# A nanobody against ribosomal RNA small subunit methyltransferase D

The binder covers a surface made largely of loops on ribosomal RNA small subunit methyltransferase D from Lentisphaerota. One patch is a proline-rich stretch flanked by helices, and another combines a loop and a strand bearing charged side chains. All structures and binding outcomes here come from computer prediction, not measurement.

Target sequence (possibly a single domain): MEILGGLAKGIPLKVPSGLTVRPTGVRSRRALFDMLGDLRGRSVMDLFAGSGALGLEAASRGAVRADFVEMSPAALSVIRSNLAKVEKFCPDCRFSVIAGKAPECFRQLAVRMPPPDLIFADPPYAESAELLSALLENEAFLGWAVPSTLIWELPDTRPSLKVFPKEWKLCAVRELGASRFLFVRRV

Starting nanobody: EVQLVESGGGLVQAGGSLRLSCAASGFSISLGTTTWYRQAPGKEREWVAAIRRGGETSYADSVKGRFTISRDNSKNTVYLQMNSLKPEDTAVYYCNVLPIGASGRAREYWGQGTQVTVSS

The two are predicted to dock like this:
């Protein structure tokens, strides 16, 4: 696995061992970021960050802030290792690695940090629908993520959330490589 | 040389108003996101309000409806209008700018801070 484009193109990334983390495939990540285009001036958060591949790719594509949220100590160690390799090439990007469990972590995060422009989420596959519902119904997140676009990754092969809470709008669905991406915003 | 200078702090009674300024020199303040943070003694720093490159604003829940962030590009300055001040608003207020990477210069800029004290 490696950074696919931008400032840190070609830098290898470690992937956490085990099956609790579902990494975005190379083709899907390439297609997503080619579609998003130039991220200069954007702030991003990689929620359920795993290896940090999504947030690090965004930084390589010009993002000025990338924050990583992850609860697993093993995954946090991998994110920090990957970040150390990538940050050398992204001098204009501020990074932070946050040990936290979404959505509960937003009780504190919503006080500490301004909302980002983009929020990437690639949660564990088996829990994805429940996690999305819990996040969208979380009061701290709801009040905080007003300007944000949430980009929720699903595997191409399975249906997802049936009904969105009234405070949120599904703005787009994009099938990119073997993954489906939901674009969700506050109303 | 790049600088951010905060001003406008002071002592005010509860219910009063203050207007903070964050004046930039050495770069255009409109080319990045400006965030006001505050830190009270013994507490972690928290964000207060932000204004993005395109002018979109965001506010922390604790200040929504009372504080207004704005930017005057002709003066290269971001303002924080603070109304209906409470003793819990007492803190050092810091201006932070995250530059858009057009120049490849420093990643973020901080001012030195300005004290706001709200007496009951």
């Amino acid at each position: 696995m490696e950074i696919l484009g931008g400032l840190a193109k070609g830098i290898p990334l470690k992937v956490p061992s085990g099956l609790t983390v579902r990494p975005t495939g190379v083709r899907s990540r390439r297609a997503l970021f080619d579609m998003l285009g130039d991220l200069r001036g954007r702030s991003v958060m990689d929620l359920f960050a795993g290896s940090g591949a999504l947030g690090l790719e965004a930084a390589s594509r010009g993002a000025v802030r990338a924050d990583f949220v992850e609860m697993s100590p093993a995954a946090l160690s991998v994110i920090r290792s990957n970040l150390a390799k990538v940050e050398k090439f992204c001098p204009d990007c501020r990074f932070s690695v946050i040990a936290g469990k979404a959505p509960e972590c937003f009780r504190q995060l919503a006080v500490r940090m301004p909302p980002p422009d983009l929020i990437f989420a690639d949660p564990p596959y088996a829990e994805s629908a429940e996690l999305l519902s819990a996040l969208l119904e979380n009061e701290a997140f709801l009040g905080w993520a007003v300007p944000s676009t949430l980009i929720w990754e699903l595997p191409d092969t399975r249906p997802s959330l049936k009904v969105f809470p009234k405070e949120w709008k599904l703005c787009a669905v994009r099938e990119l490589g073997a993954s489906r991406f939901l674009f969700v915003r506050r109303v | 040389e790049v600088q951010l200078v905060e001003s406008g702090g002071g002592l005010v009674q509860a219910g009063g108003s203050l207007r903070l300024s964050c004046a930039a020199s050495g770069f255009s303040i409109s080319l990045g996101t400006t965030t006001w943070y505050r830190q009270a003694p013994g507490k972690e720093r928290e964000w207060v309000a932000a204004i993005r490159r395109g002018g979109e604003t965001s506010y922390a829940d604790s200040v929504k409806g009372r504080f207004t962030i704005s930017r005057d590009n002709s003066k290269n300055t971001v303002y924080l209008q603070m109304n209906s001040l409470k003793p819990e608003d007492t803190a050092v207020y810091y201006c932070n700018v995250l530059p858009i990477g057009a120049s490849g210069r420093a990643r973020e800029y901080w001012g030195q801070g300005t004290q706001v004290t709200v007496s009951s």

Residues are numbered sequentially along each chain, without an antibody numbering scheme. Every mutation is made in the binder, and each design is compared with the parent, meaning the best design so far.

At the outset, the binder's framework Trp47 packs against the target's Val111 to Pro115 and Trp144, and hydrogen bonds to the backbone there. The CDR2 loop lies alongside it, while CDR3 reaches the charged patch.

## Around the target's Pro115 and Arg94

Design 1. With threonine 35 to methionine and serine 58 to tyrosine, does predicted binding match, exceed or fall short of the parent's?

Result: It falls far short. In the parent, Thr35 grazes the target's Pro114 and Ser58 rests against its Pro115. The variant cannot be placed reliably on the target. Crowding is plausible, but neither mutation can be blamed alone.

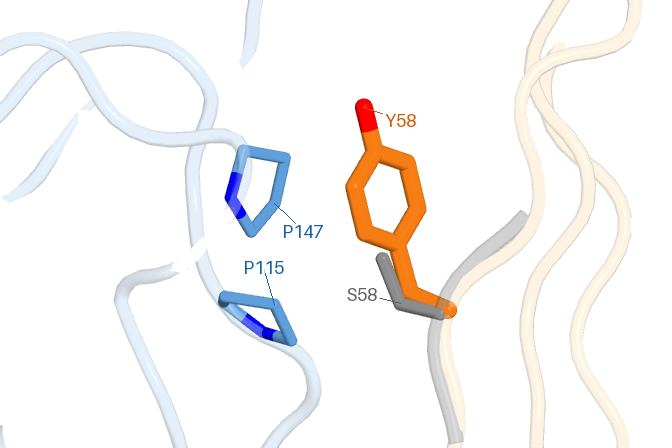
Serine 58 to tyrosine near the target's Pro115 and Pro147, overlaid on the parent's pose, with the old side chain gray, the new one orange and target residues blue. Throughout, dashed lines are the polar contacts of just the one model drawn; the text follows the consensus of the predictions, so the two can differ.

Design 2. Does glutamate 108 to tryptophan raise predicted binding?

Result: No, it lowers it sharply. Glu108 in CDR3 packs against the target's Arg94 and forms a salt bridge with it. A bulky, neutral ring cannot supply that charge pairing, which may be why no dependable pose emerges.

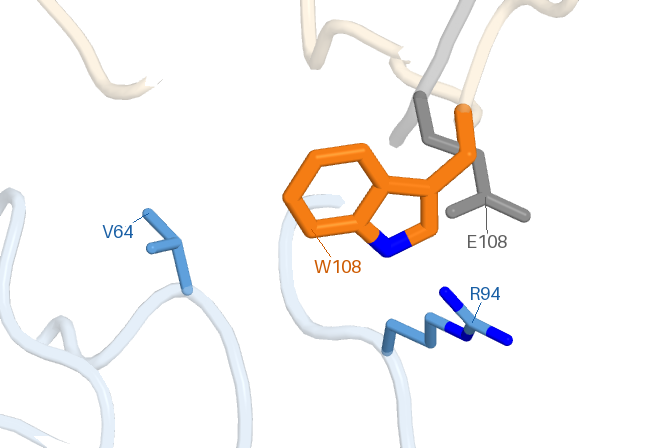
Glutamate 108 to tryptophan, overlaid on the parent's pose, with the target's Val64 and Arg94.

Design 3. Would arginine 52 to lysine, together with glycine 101 to isoleucine, loosen the modelled grip?

Result: No, it stays about the same, and the parent is kept. Arg52 in CDR2 forms a salt bridge with the target's Asp117, hydrogen bonds to the Pro115 backbone and packs against Pro147. Lysine keeps only the salt bridge, suggesting that charge matters most. Binder position 101 skims the target's Asp92 before and after.

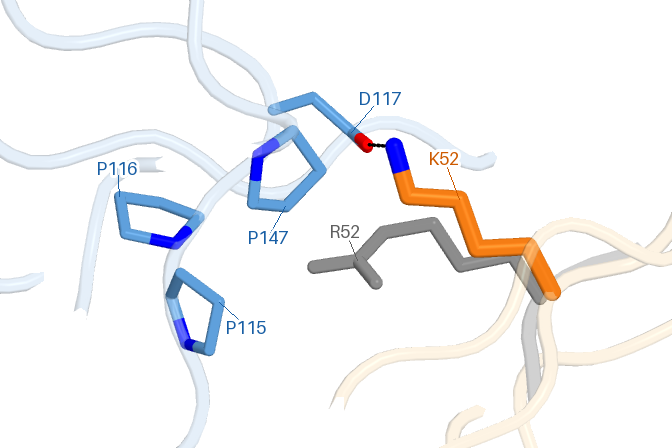
Arginine 52 to lysine beside the target's Pro115, Pro116, Asp117 and Pro147.

## The CDR loops and the target's Asp92 and Asp117

Design 4. Say we introduce glycine 101 to proline and arginine 105 to glutamate. Is a gain, a loss or no real change predicted?

Result: A large loss. Both CDR3 positions lightly touch the target's Asp92 in the parent, and the variant has no reliable pose. Glutamate may repel that aspartate, or proline may force an unsuitable loop shape.

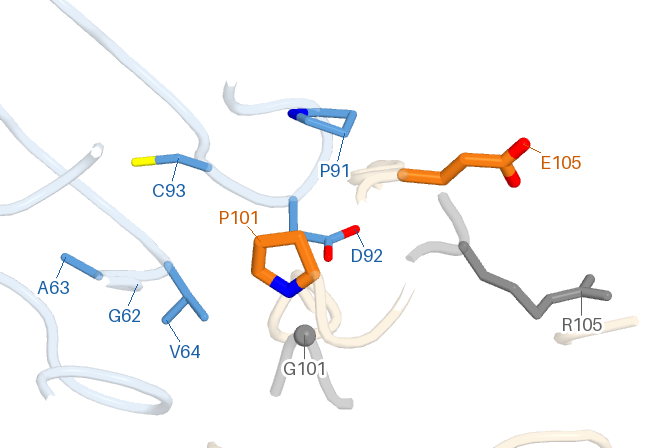
Glycine 101 to proline and arginine 105 to glutamate, overlaid on the parent's pose near the target's Val64, Pro91 and Asp92.

Design 5. How does computed binding with serine 28 to threonine and glycine 101 to leucine compare with the parent's?

Result: It exceeds it, and this design becomes the parent. Position 28 in CDR1 makes no lasting contact with either side chain, and Leu101 gives up glycine's faint touch on the target's Asp92. The contacts do not explain the gain.

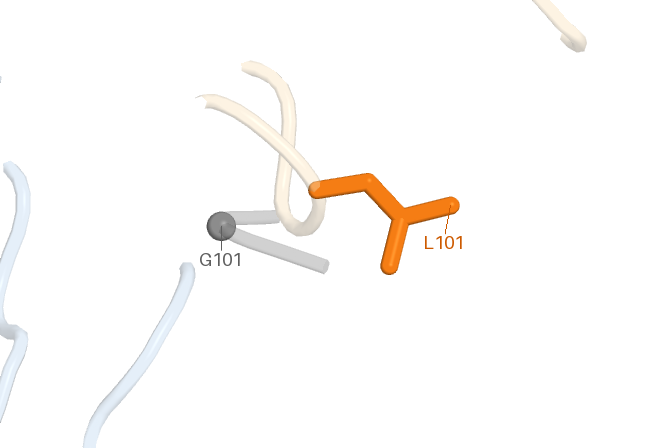
Glycine 101 to leucine, with the old binder overlaid on the new pose and no target residue near enough to draw.

Design 6. Do arginine 52 to phenylalanine and serine 58 to glutamine improve predicted binding?

Result: No, they weaken it greatly. The variant finds no convincing position on the target. Phenylalanine can replace neither arginine's salt bridge to the target's Asp117 nor its hydrogen bond, and glutamine may fit poorly against the target's Pro115.

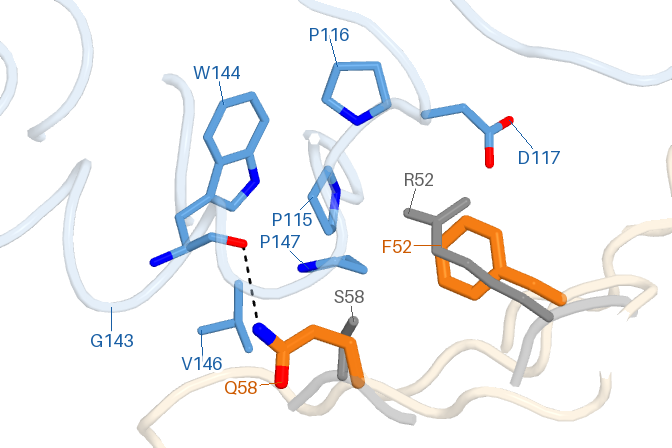
Arginine 52 to phenylalanine and serine 58 to glutamine near the target's Pro115, Asp117, Val146 and Pro147.

Design 7. Would alanine 102 to proline with serine 103 to asparagine cost the binder any modelled grip?

Result: No, the grip tightens, and both mutations carry forward. Neither new residue holds a steady contact, and the backbone hydrogen bond from Ser103 to the target's Asp92 disappears. The binder's Ala106 now makes such a bond, and it and Arg105 pack against Asp92 in place of Arg107. CDR3 seems to settle differently, perhaps stiffened by proline, though the two mutations are not tested separately.

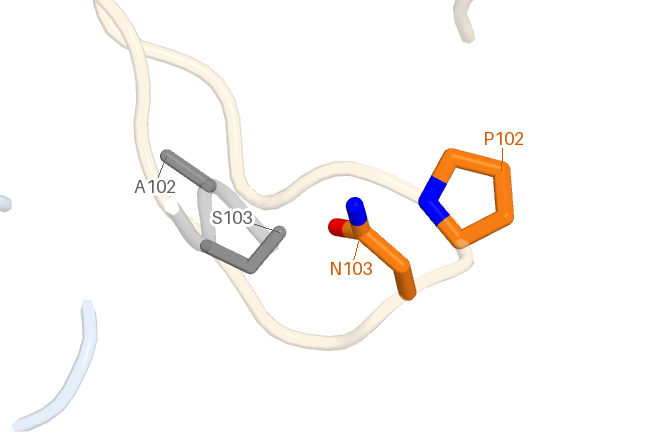
Alanine 102 to proline and serine 103 to asparagine, with the old binder overlaid on the new pose and no target residue within drawing range.

Design 8. Suppose we make leucine 98 to isoleucine. Is the prediction a gain, a loss or little change?

Result: A gain, giving a new parent. Both side chains at this CDR3 position pack against the target's Val64, while the binder's Ser58 gains a hydrogen bond to the target's Val146 backbone. Isoleucine branches closer to the backbone and may subtly reseat the binder.

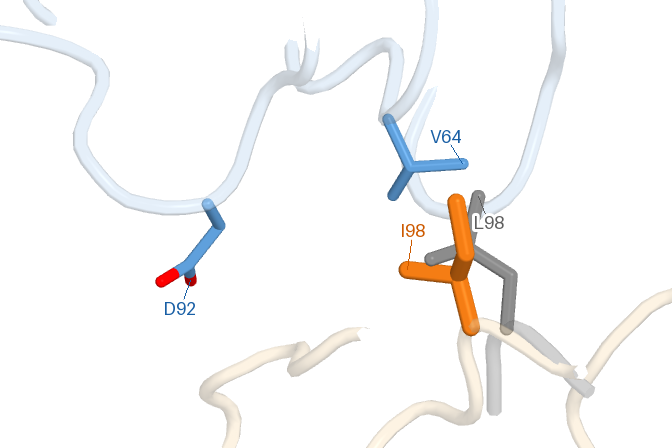
Leucine 98 to isoleucine beside the target's Val64 and Asp92.

Design 9. With threonine 57 to isoleucine and alanine 106 to aspartate, is predicted binding above, below or level with the parent's?

Result: Far below. Position 57 loses only glancing contacts with the target's Val146 and Pro147. Asp106 abandons the target's Asp92, possibly repelled, and pairs with its Arg40. Other new bonds form, but the binder's Arg105 stops packing on Asp92, Ser58 loses its hydrogen bond, and Arg53 approaches the target's like-charged Arg42.

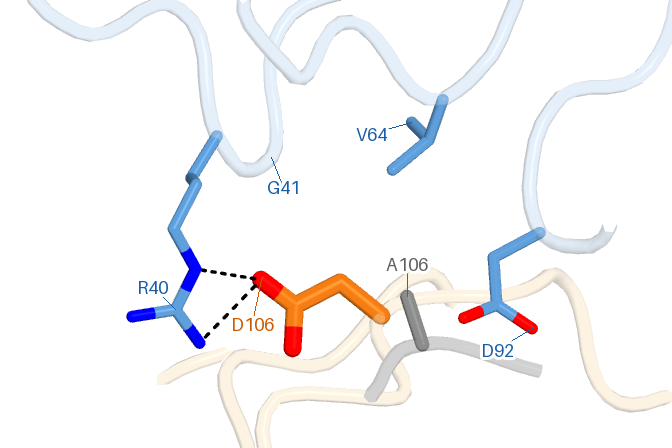
Alanine 106 to aspartate among the target's Arg40, Gly41, Val64 and Asp92.

## The target's proline-rich loop

Design 10. Do serine 58 to methionine and isoleucine 98 to valine strengthen computed binding?

Result: No, they lower it. Met58 packs against the target's Pro115 and Pro147 but lacks the hydroxyl that bonds to Val146. Val98 still meets the target's Val64. The binder's Glu56 also loses a salt bridge that the parent makes with the target's Arg185. Added packing apparently fails to offset the polar losses.

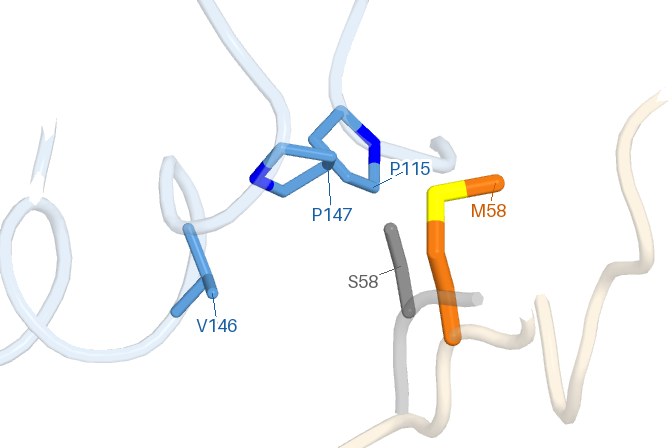
Serine 58 to methionine near the target's Pro115, Val146 and Pro147.

Design 11. Would arginine 52 to valine weaken the predicted hold?

Result: Yes, severely. In this parent, Arg52 bonds to the backbone of the target's Pro115 and Pro116, pairs with Asp117 and packs against Pro147. Short, neutral valine only brushes Asp117, and the binder's Ser58 loses its hydrogen bond. This lone mutation points to a need for reach and charge.

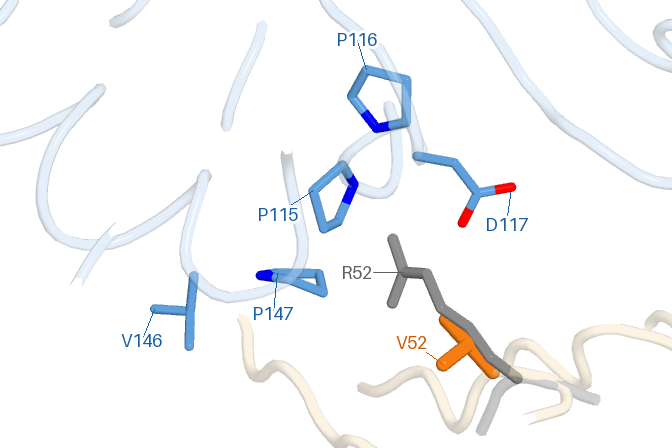
Arginine 52 to valine with the target's Pro115, Pro116, Asp117, Val146 and Pro147.

Design 12. Say we combine threonine 35 to tyrosine with arginine 52 to histidine. Is a gain, a loss or no real change expected?

Result: A large loss. Tyr35 keeps threonine's packing on the target's Pro114 and adds a hydrogen bond to its Arg65. His52 retains the target's Pro147, but offers Asp117 only a hydrogen bond and misses the backbone. The binder's Ser58 slips from Pro115 and Val146 toward Pro147. Lost charge, added bulk or both could be responsible.

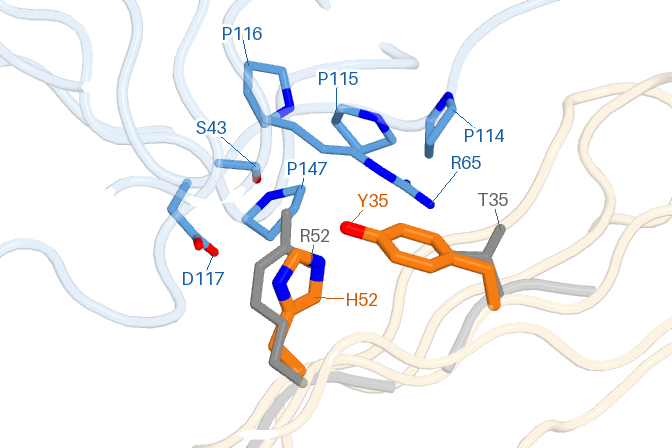
Threonine 35 to tyrosine and arginine 52 to histidine near the target's Arg65, Pro114, Asp117 and Pro147.

## Around the target's Val64 and Pro147

Design 13. Does alanine 106 to lysine match, exceed or fall short of the parent's predicted binding?

Result: It falls far short. Although its charge might seem to suit the target's Asp92, lysine loses alanine's packing and backbone bond there and finds no stable partner. The binder's Glu56, Ser58 and Ile100 also lose contacts. Since the design with aspartate here also fares badly, small size may matter more than charge.

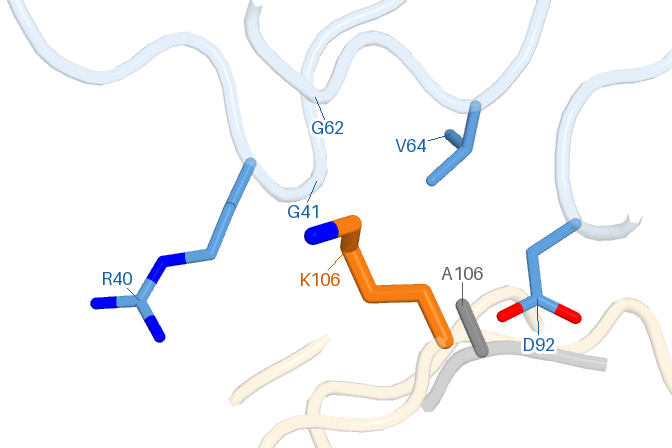
Alanine 106 to lysine near the target's Arg40, Val64 and Asp92.

Design 14. Do glutamate 56 to valine and isoleucine 98 to histidine raise modelled binding?

Result: No, it is essentially flat, so the parent stays. Val56 gives up the salt bridge to the target's Arg185 and most contact with Pro147, and the binder's Ser58 loses its hydrogen bond. His98 still packs against the target's Val64 and adds a hydrogen bond to the Asp92 backbone, which may compensate.

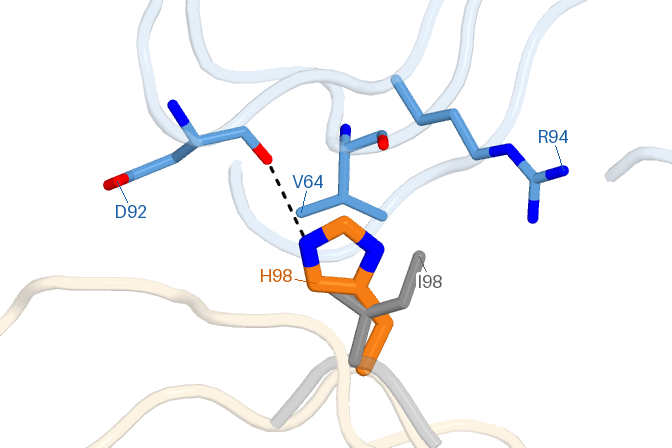
Isoleucine 98 to histidine with the target's Val64, Asp92 and Arg94.

Design 15. Would glutamate 56 to arginine with arginine 105 to valine loosen the computed grip?

Result: Yes, greatly. Arg56 still packs against the target's Pro147, but now faces Arg185 with a like charge. Val105 touches the target's Asp92 without arginine's salt bridge. The binder's Ser58 loses its contacts and Ala106 its backbone bond. Either charge change could contribute.

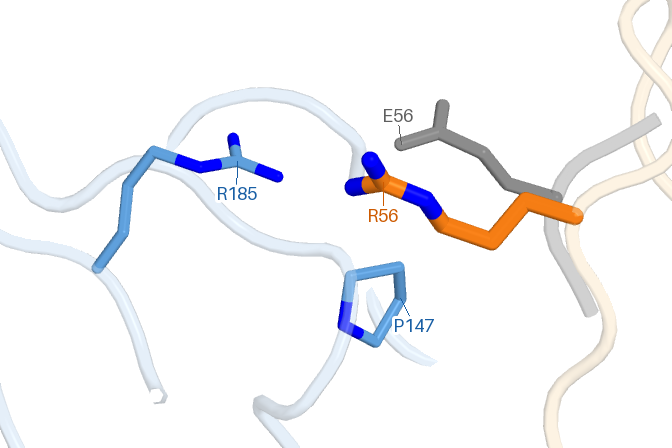
Glutamate 56 to arginine beside the target's Pro147 and Arg185.

Design 16. Suppose we make arginine 52 to glutamine and serine 58 to valine. Is the prediction a gain, a loss or little change?

Result: A loss. Gln52 keeps the target's Pro147 and hydrogen bonds to Asp117, but lacks the salt bridge and backbone bonds. Val58 packs against the target's Pro115 and Pro147 without bonding to Val146. The remaining contacts seem only a partial substitute.

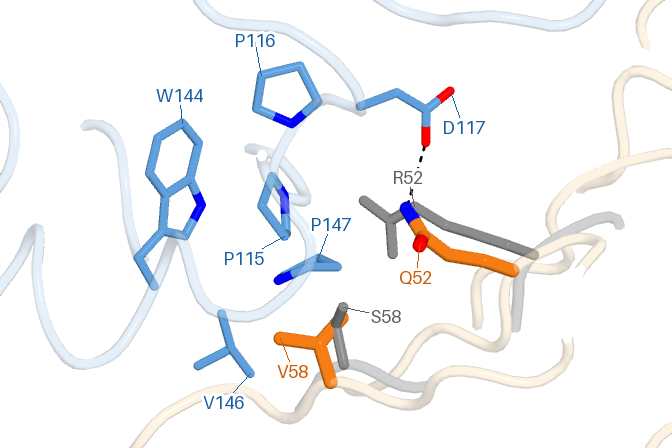
Arginine 52 to glutamine and serine 58 to valine near the target's Pro115, Asp117, Val146 and Pro147.

## The whole interface

Design 8 is the best overall, with a confidently modelled interface and predicted binding far better than the start. It carries serine 28 to threonine, leucine 98 to isoleucine, glycine 101 to leucine, alanine 102 to proline and serine 103 to asparagine.

Final nanobody: EVQLVESGGGLVQAGGSLRLSCAASGFTISLGTTTWYRQAPGKEREWVAAIRRGGETSYADSVKGRFTISRDNSKNTVYLQMNSLKPEDTAVYYCNVIPILPNGRAREYWGQGTQVTVSS

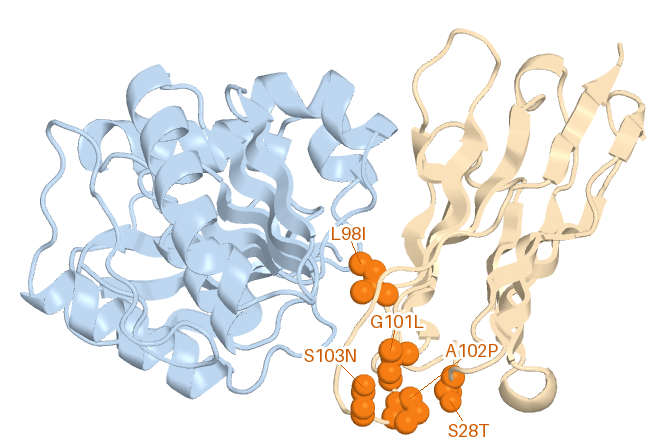
The final complex, with the target pale blue, the binder pale orange and side chains that differ from the start as orange spheres.

## What the target wants from a binder

At the proline-rich patch, the best model relies on the binder's Trp47, which is never varied, and on a long, positive side chain at 52 for the target's Asp117. The predictions favor arginine there, with lysine apparently tolerated. They also favor small, polar Thr35 and Ser58, although these are only changed alongside other mutations.

At the charged patch, they favor the binder's Glu108 opposite the target's Arg94, Arg105 and a small Ala106 at Asp92, and Ile98 against Val64. Binder positions 101 to 103 appear to help indirectly, perhaps through loop shape.

The predictions argue against uncharged residues at binder position 52, tryptophan at 108, charged residues at 106, and like charges facing the target's Asp92 or Arg185. A new contact is seldom predicted to pay when it displaces established ones.